# An antibody Fv against a Pseudomonas immunity protein domain

The target, an Immunity protein 40 domain-containing protein from Pseudomonas: MVIFWSEEIDAILDAGDSLESSGVRNWALTPVQAIDAIVRLSDAGVAILGGDVYVLGLGHVEQDYNSWFCNKDNFESEADFVVRSALEAREYVECYGVSNDGVFFALVPRA

The starting antibody Fv: VH: EVQLQQFGAELVKPGASVKISCKASGYTFTNYFMDWVKQSHGKSLEWIGDIFPEAGFAVYNQKFKGKATLTVDKSSSTAYMELRSLTSEDTAIYYCARKQNMALDHWGQGTSVTVSS VL: DIVMTQSPSSLSVSAGEKVTMSCKSSQSLLHEPINKDLLAWYQQKPGQPPKLLISGASIRASGVPDRFTGSGSGTDFTLTISSVQAEDLAVYYCQNPRVGLATFGAGTKLELK

Predicted complex (target, then binder):
């Protein structure tokens, strides 16, 4: 299996459906899977730079044109950025609704 | 039907701890955040924190770090809050509430905690 | 912290009258990436837990009558009851639900004359 980010990060994110067939080296996570992955990335000390939203199409997930970015501030420690980026990612997912079964997220970890 | 069951009243001494429960039914417990809210003397509401039951991970209002501990038991669909080192300022009603779409859409009936000397 | 300021602290009106109450946040509640105002309104009747009325500043929760309307954006929000009924006697709270930073207003008490 090709590594997309790292062994540790891929082991967290592969709970979702692979996007390789769409030419994307990432996974589409349900809202619940995304929240769980955000927690596990944060526990591993991995910041989240943003993500992309996918929706169900005809038999497969398609990009929804929505995304978010979270950049480290100059005066922010790495540890503070990990925490802040996780909370921002969590809020983005929660704004779509954690029980929403029509939406998926591809997280962009700071690898 | 979504229900959050809390039990009525706890009378406790200063310095003690109390652990209150919130039993969820009528939905998939692990798919929603559970929030805890304090209400003193029927006055304004204070957000204590939330927990995601699938991961068991809690986020706290800074004011309540060191005071409150949130946990879950997934097998019984029950959320818990422990309050430690109780003082008279902790006398309040404590609610659990399910979070959906950035709002608390279902609330327990509350547990009244009274701290008396 | 985000401070939520509600006004007035109490209102006394006759049944059938229109009621408007204000909630102001010390910081914008607009979630810019999704372009959505993150504000909720709750109703609390005596001896009961709060009940969700409005989410996303303007979206009525299931089972909430059409006479309840949420409006506003950014830092200034309004709850309107178009024709007050006896069962609307309650305290109304607004809430900033932002992750890790959730805060409630002090409430507006609605009384009937």

The site was largely helical. One target helix offered Val32, Ile35, Asp36 and Val39, while another offered Leu87, Arg90, Glu91, Tyr92, Glu94, Cys95 and Tyr96 before running into a loop bearing Val98 and Ser99. Trp68 lay on a nearby strand.

Antibody residues are labelled VH or VL and numbered sequentially along each chain; other residues are the target's. Each trial was compared with its parent, the best design up to that point. All structures and outcomes were computed, not measured, and real binding may differ.

## Trial 1: VH phenylalanine 33 to isoleucine, phenylalanine 57 to tyrosine and methionine 102 to leucine

These mutations were expected to weaken the complex greatly. In CDR-H1, VH Phe33 had lain against Ile35, Arg90, Glu94 and Val98, whereas isoleucine reached only Glu94. VH Tyr57 still met Val39, and VH Leu102 kept Glu94 and Cys95 but lost Glu91. Losing a ring that spanned both helices was a plausible cause, though not an isolated one. The starting design remained the parent.

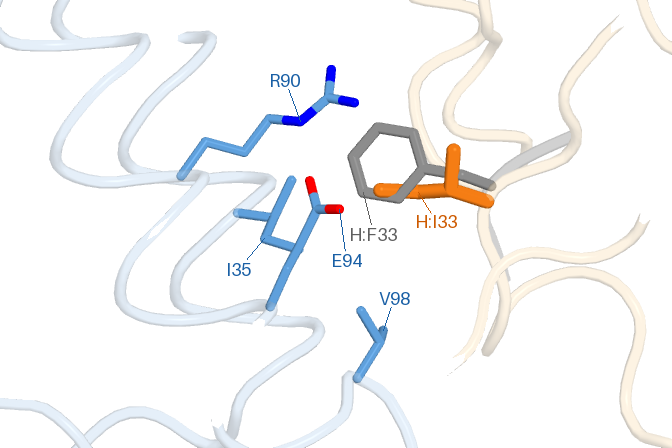
VH Phe33 to isoleucine, with the old side chain gray, the new one orange, and target Ile35, Arg90, Glu94 and Val98 blue. In every panel, a dashed line is a polar contact in that particular model; only those that persist from model to model count as bonds in the text.

## Trial 2: VH phenylalanine 33 to arginine

For this variant, the interface was predicted to bind far worse. The model found no reliable placement on the target. Arginine probably brought an unwelcome charge toward hydrophobic Ile35 and Val98 and positive Arg90. The parent was retained.

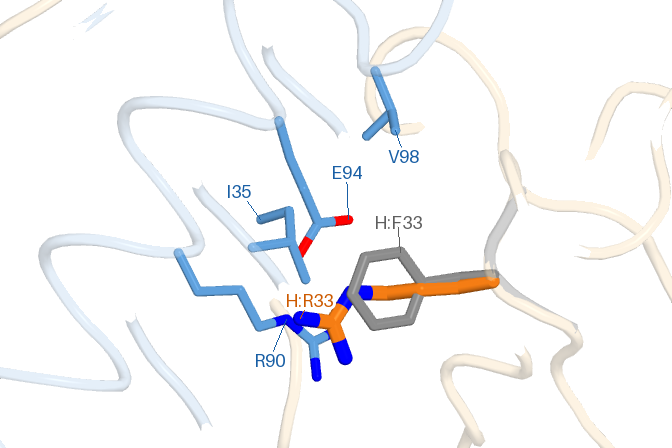
VH Phe33 to arginine, laid onto the parent's pose beside Ile35, Arg90, Glu94 and Val98.

## Trial 3: VH asparagine 31 to aspartate and alanine 55 to glycine; VL leucine 38 to valine

In the model, this set appeared to impair binding. VH Asp31 still touched Val32, but VH Gly55 gave up a faint contact with Asp36 and Val39. The shorter VL Val38 lost Glu91 and only grazed Cys95, and VH Glu54 came near the similarly charged Asp36. Thinner packing and repulsion may both have contributed. None of the mutations was kept.

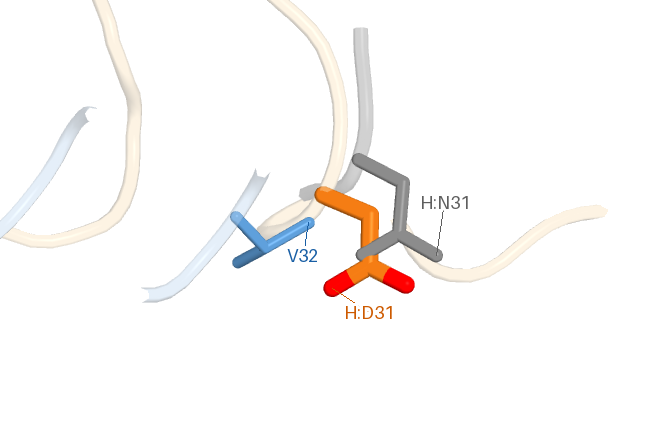
VH Asn31 to aspartate, with Val32.

## Trial 4: VL histidine 31 to methionine

The predicted effect on binding, judged against the parent, was roughly neutral. Methionine rested on Glu91, Tyr92 and Cys95 just as histidine had, suggesting that this CDR-L1 position did not need a ring. Histidine stayed.

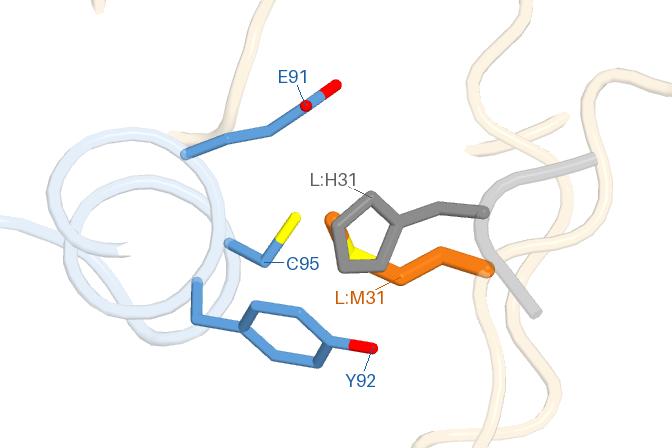
VL His31 to methionine, with Glu91, Tyr92 and Cys95.

## Trial 5: VH aspartate 50 to glycine; VL isoleucine 34 to methionine and leucine 38 to proline

The computed outcome for engagement of the target was a large loss, with no dependable pose. VH Asp50 had formed a salt bridge with Arg90, VL Ile34 had covered Tyr92, Cys95 and Tyr96, and VL Leu38 had met Glu91 and Cys95. Glycine could not replace the charge pair, and proline may have distorted the backbone. The effects could not be separated, and the parent stood.

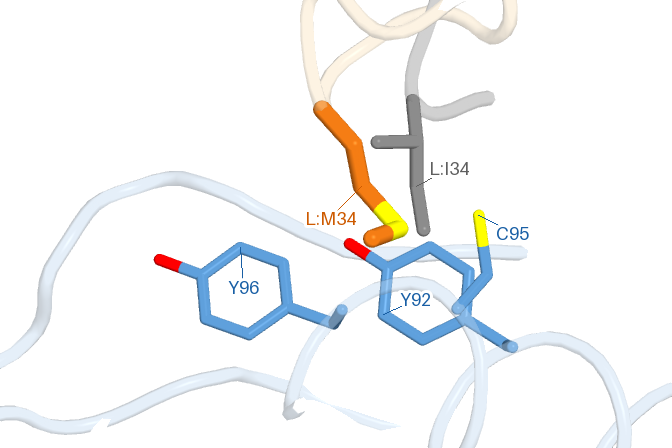
VL Ile34 to methionine, with Tyr92, Cys95 and Tyr96.

## Trial 6: VH phenylalanine 57 to aspartate

The prediction for this mutation was a gain of affinity. Aspartate kept this CDR-H2 position's contact with Val39 but sat near Asp43, a pairing that would ordinarily repel. The contacts did not explain the gain, although they suggested that Val39 needed no aromatic partner here. The variant became the parent.

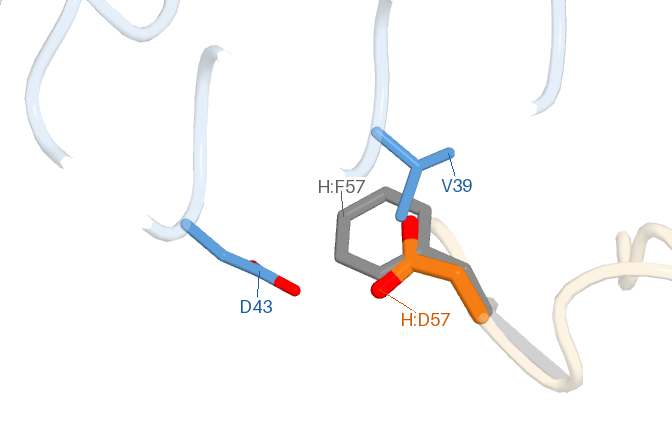
VH Phe57 to aspartate, with Val39 and Asp43.

## Trial 7: VH phenylalanine 52 to proline and glutamate 54 to glutamine; VL leucine 38 to phenylalanine

Together these were expected to weaken the complex severely, and the variant could not be placed with confidence. VH Phe52 had covered Val32 and Ile35, while VH Glu54 had no consistent partner. Proline removed a hydrophobic ring and may have bent CDR-H2, and VL Phe38 may have crowded Glu91 and Cys95. All were discarded.

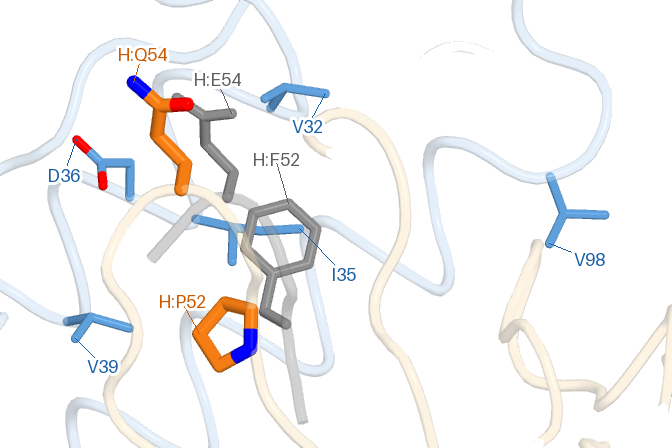
VH Phe52 to proline and Glu54 to glutamine, with Val32, Ile35, Asp36, Val39 and Val98.

## Trial 8: VH tyrosine 32 to phenylalanine and phenylalanine 33 to tryptophan; VL lysine 36 to glutamate

This variant's interface was modelled as binding much worse. VH Trp33 kept Ile35, Arg90 and Glu94 and even hydrogen-bonded to Glu94, but the salt bridge from VH Lys99 to Glu94 disappeared. VH Phe32 let go of Ser99. VL Glu36 brushed Cys95 as lysine had, while adding negative charge toward an already acidic helix. The new hydrogen bond apparently could not offset the other changes, and the parent was kept.

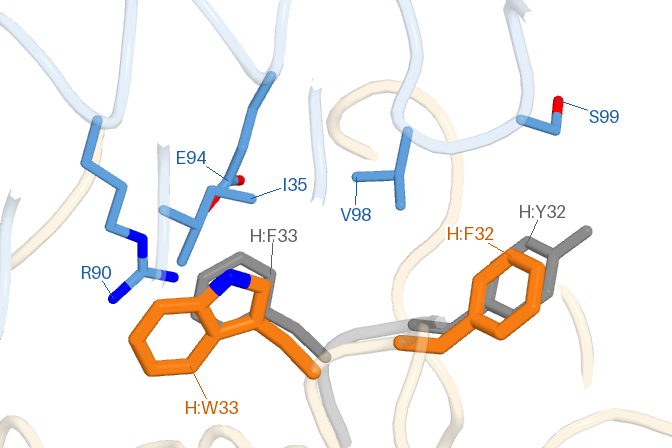
VH Phe33 to tryptophan and Tyr32 to phenylalanine, with Ile35, Arg90, Glu94, Val98 and Ser99.

## Trial 9: VH tyrosine 32 to isoleucine

This mutation appeared to have little effect on predicted binding. Tyrosine had leaned on Ser99, which isoleucine scarcely reached, so that contact probably contributed little. Tyrosine stayed.

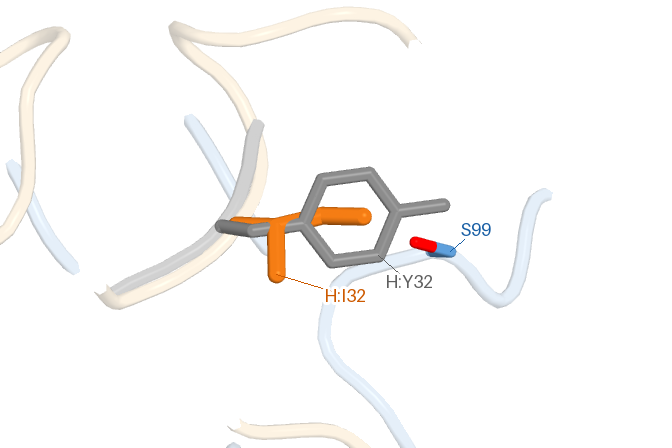
VH Tyr32 to isoleucine, with Ser99.

## Trial 10: VH phenylalanine 33 to valine

Against the parent, the computed effect on binding was a reduction. Valine lost Ile35 and only skimmed Arg90 and Glu94. The loosening spread to the other chain: VL Val99 lost Leu87 and Arg90, and VL Leu38 lost Glu91, although VH Tyr32 gained a hydrogen bond to Ser99. This single mutation suggested that hydrophobicity was insufficient without the ring's reach. Phenylalanine was retained.

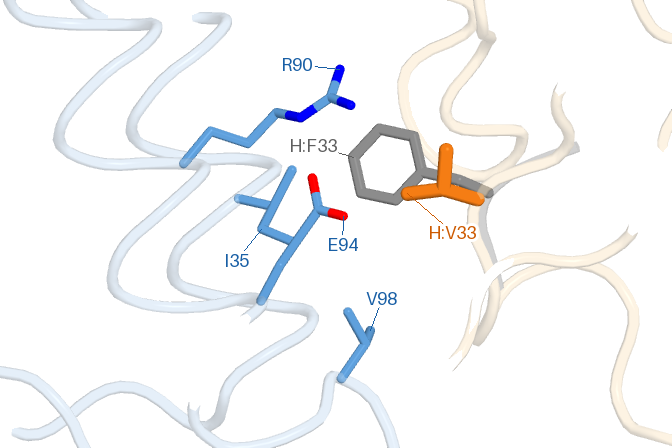
VH Phe33 to valine, with Ile35, Arg90, Glu94 and Val98.

## Trial 11: VH alanine 55 to serine and methionine 102 to leucine; VL histidine 31 to asparagine

The predicted outcome for engagement of the target was an improvement. VL Asn31 traded histidine's broad packing for a hydrogen bond to Glu91, a natural partner for its amide. VL Pro33 reached Trp68, VH Tyr32 hydrogen-bonded to Ser99, and VH Asp57 no longer sat near Asp43.

Other contacts thinned. VH Ser55 only grazed Asp36 and Val39, VH Leu102 in CDR-H3 kept just Glu94, and VH Lys99 lost its salt bridge. Better polar pairing may have outweighed these losses, though no mutation could be credited alone. All three entered the new parent.

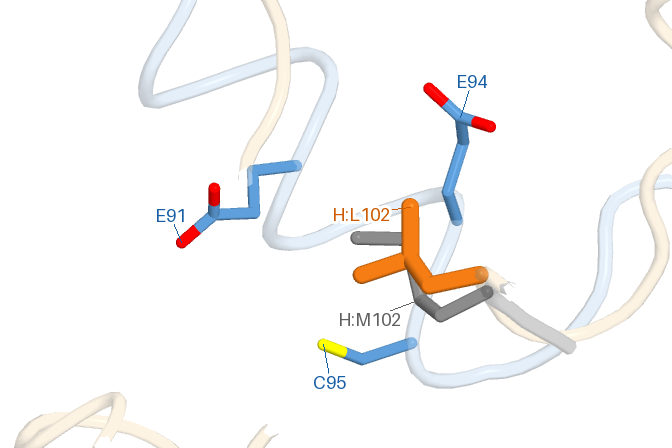
VH Met102 to leucine, with Glu91, Glu94 and Cys95.

## Trial 12: VH aspartate 50 to methionine, glutamate 54 to glutamine and serine 55 to threonine

The prediction was a large loss of affinity, and no trustworthy pose emerged. VH Glu54 and Ser55 had made only glancing contacts, so suspicion fell on VH Asp50, whose salt bridge to Arg90 methionine could not reproduce. This echoed trial 5, but neither trial isolated the position. The parent was unchanged.

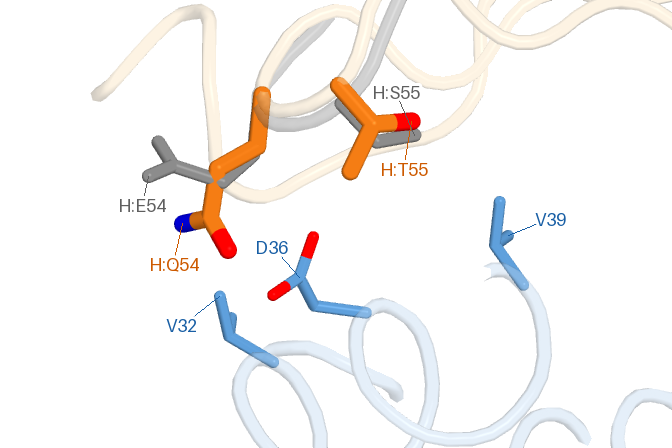
VH Ser55 to threonine and Glu54 to glutamine, laid onto the parent's pose beside Val32, Asp36 and Val39.

## Trial 13: VH tyrosine 32 to serine and phenylalanine 52 to leucine; VL valine 99 to glutamine

These mutations were expected to weaken the complex markedly. In CDR-L3, VL Val99 had nestled against Leu87, Arg90 and Glu91, with its backbone hydrogen-bonded to Glu91. Glutamine formed hydrogen bonds to Arg90 and Glu94 but surrendered Leu87 and Glu91. VH Leu52 lost Val98, and VH Ser32 lost Ser99. The new polar bonds seemingly did not repay the lost fit, and the set was dropped.

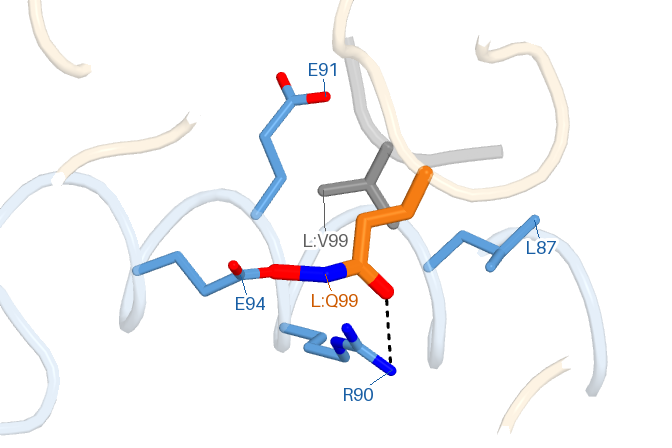
VL Val99 to glutamine, with Leu87, Arg90, Glu91 and Glu94.

## Trial 14: VH tyrosine 32 to phenylalanine, phenylalanine 33 to isoleucine and aspartate 57 to tyrosine

For this variant, the interface was computed to bind worse. VH Ile33 again held only Glu94, and VL Val99 again lost Leu87. VH Phe32 touched Ser99 without tyrosine's hydrogen bond, and VH Tyr57 restored a ring beside Val39, reversing the direction of trial 6. The VH Lys99 salt bridge returned but did not rescue the variant, so the parent stood.

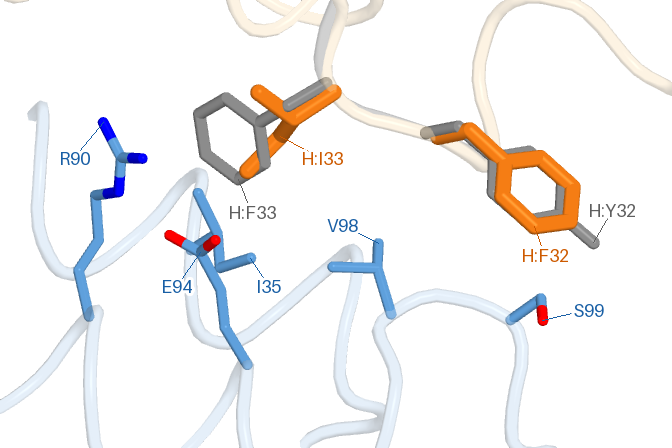
VH Phe33 to isoleucine and Tyr32 to phenylalanine, with Ile35, Arg90, Glu94, Val98 and Ser99.

## Trial 15: VH glutamate 54 to leucine and aspartate 57 to histidine; VL alanine 102 to serine

This combination appeared to leave modelled binding about the same. VH Leu54 settled against Asp36, where glutamate had merely brushed Val32. VH His57 kept Val39, and VL position 102 had no lasting target contact in either form. The mutations may have been individually neutral or may have cancelled out. They were not adopted.

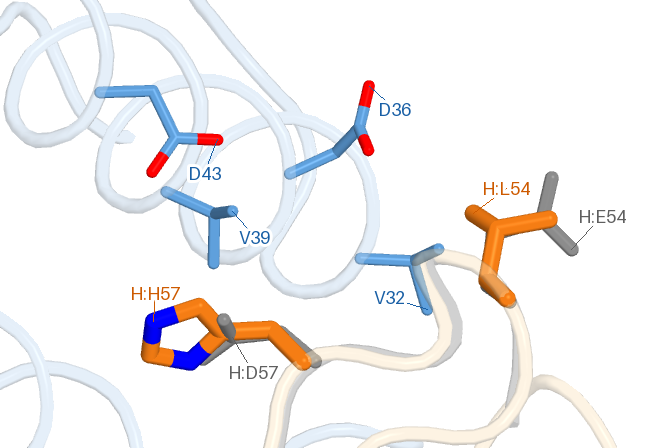
VH Asp57 to histidine and Glu54 to leucine, with Val32, Asp36, Val39 and Asp43.

## Trial 16: VH glutamate 54 to leucine and glutamine 100 to glutamate; VL isoleucine 34 to alanine

The predicted effect on binding, relative to the parent, was an improvement. VH Leu54 again lay against Asp36, with no charge to repel it. VH Glu100 turned a marginal contact with Ser99 into a hydrogen bond, while VH Tyr32 lost its own. VL Ala34 kept Cys95 and exchanged Tyr96 for Tyr92. VH Asn31, Ser55 and Leu102 regained packing on Val32, Val39 and Cys95, respectively.

Since VH Leu54 had brought no net gain in trial 15, the other mutations may have mattered, but the background differed and none was tested alone. All three were kept.

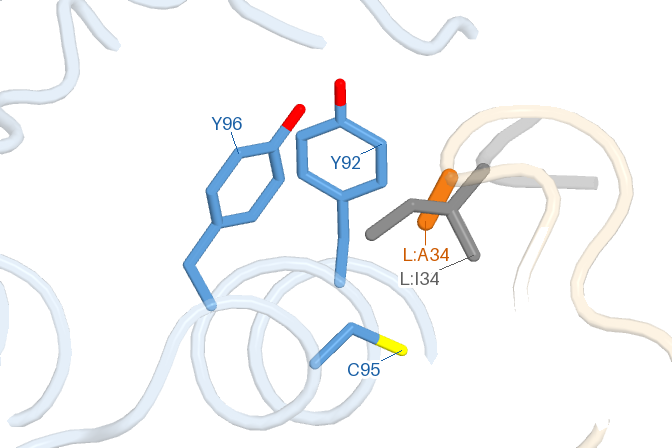
VL Ile34 to alanine, with Tyr92, Cys95 and Tyr96.

## The resulting design

The best design came from trial 16: VH: EVQLQQFGAELVKPGASVKISCKASGYTFTNYFMDWVKQSHGKSLEWIGDIFPLSGDAVYNQKFKGKATLTVDKSSSTAYMELRSLTSEDTAIYYCARKENLALDHWGQGTSVTVSS VL: DIVMTQSPSSLSVSAGEKVTMSCKSSQSLLNEPANKDLLAWYQQKPGQPPKLLISGASIRASGVPDRFTGSGSGTDFTLTISSVQAEDLAVYYCQNPRVGLATFGAGTKLELK

It differed from the start at VH Leu54, Ser55, Asp57, Glu100 and Leu102, and at VL Asn31 and Ala34. It was predicted to bind far better, with a confidently modelled interface.

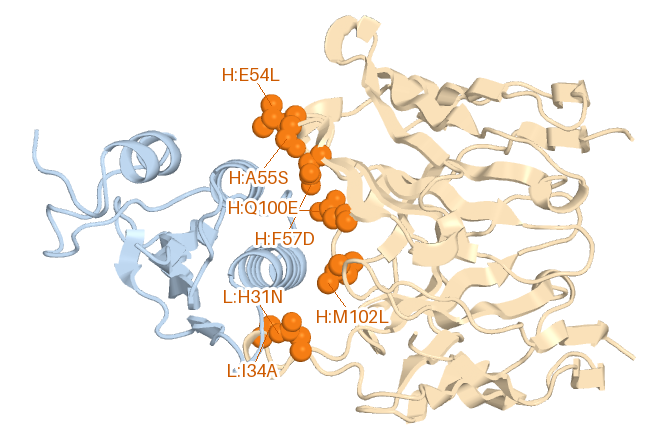
The final complex, with the target pale blue, the antibody pale orange and the mutated side chains as orange spheres.

## What the target wanted

The predictions favored phenylalanine at VH 33, spanning Ile35, Arg90, Glu94 and Val98; single mutations to valine and arginine both fared worse. On evidence from combined mutations only, they also favored VH Asp50 opposite Arg90, an aromatic VH Phe52 over Val32 and Ile35, and aliphatic VL Leu38 and Val99 along the Glu91 helix. The salt bridge from VL Arg98 to Glu91 was present at the start and the end but was never tested.

Around this core, the predictions favored aspartate over phenylalanine at VH 57, for reasons the contacts left unclear. Hydrogen-bonding partners for Glu91 at VL 31 and Ser99 at VH 100, an uncharged VH 54 beside Asp36 and a small VL 34 all belonged to favorable combinations. VH 32 and VL 31 each tolerated a nonaromatic, hydrophobic replacement.

The changes to avoid were shrinking or charging VH 33, removing the acid at VH 50, placing proline at contact positions, and trading the core's close packing for extra hydrogen bonds.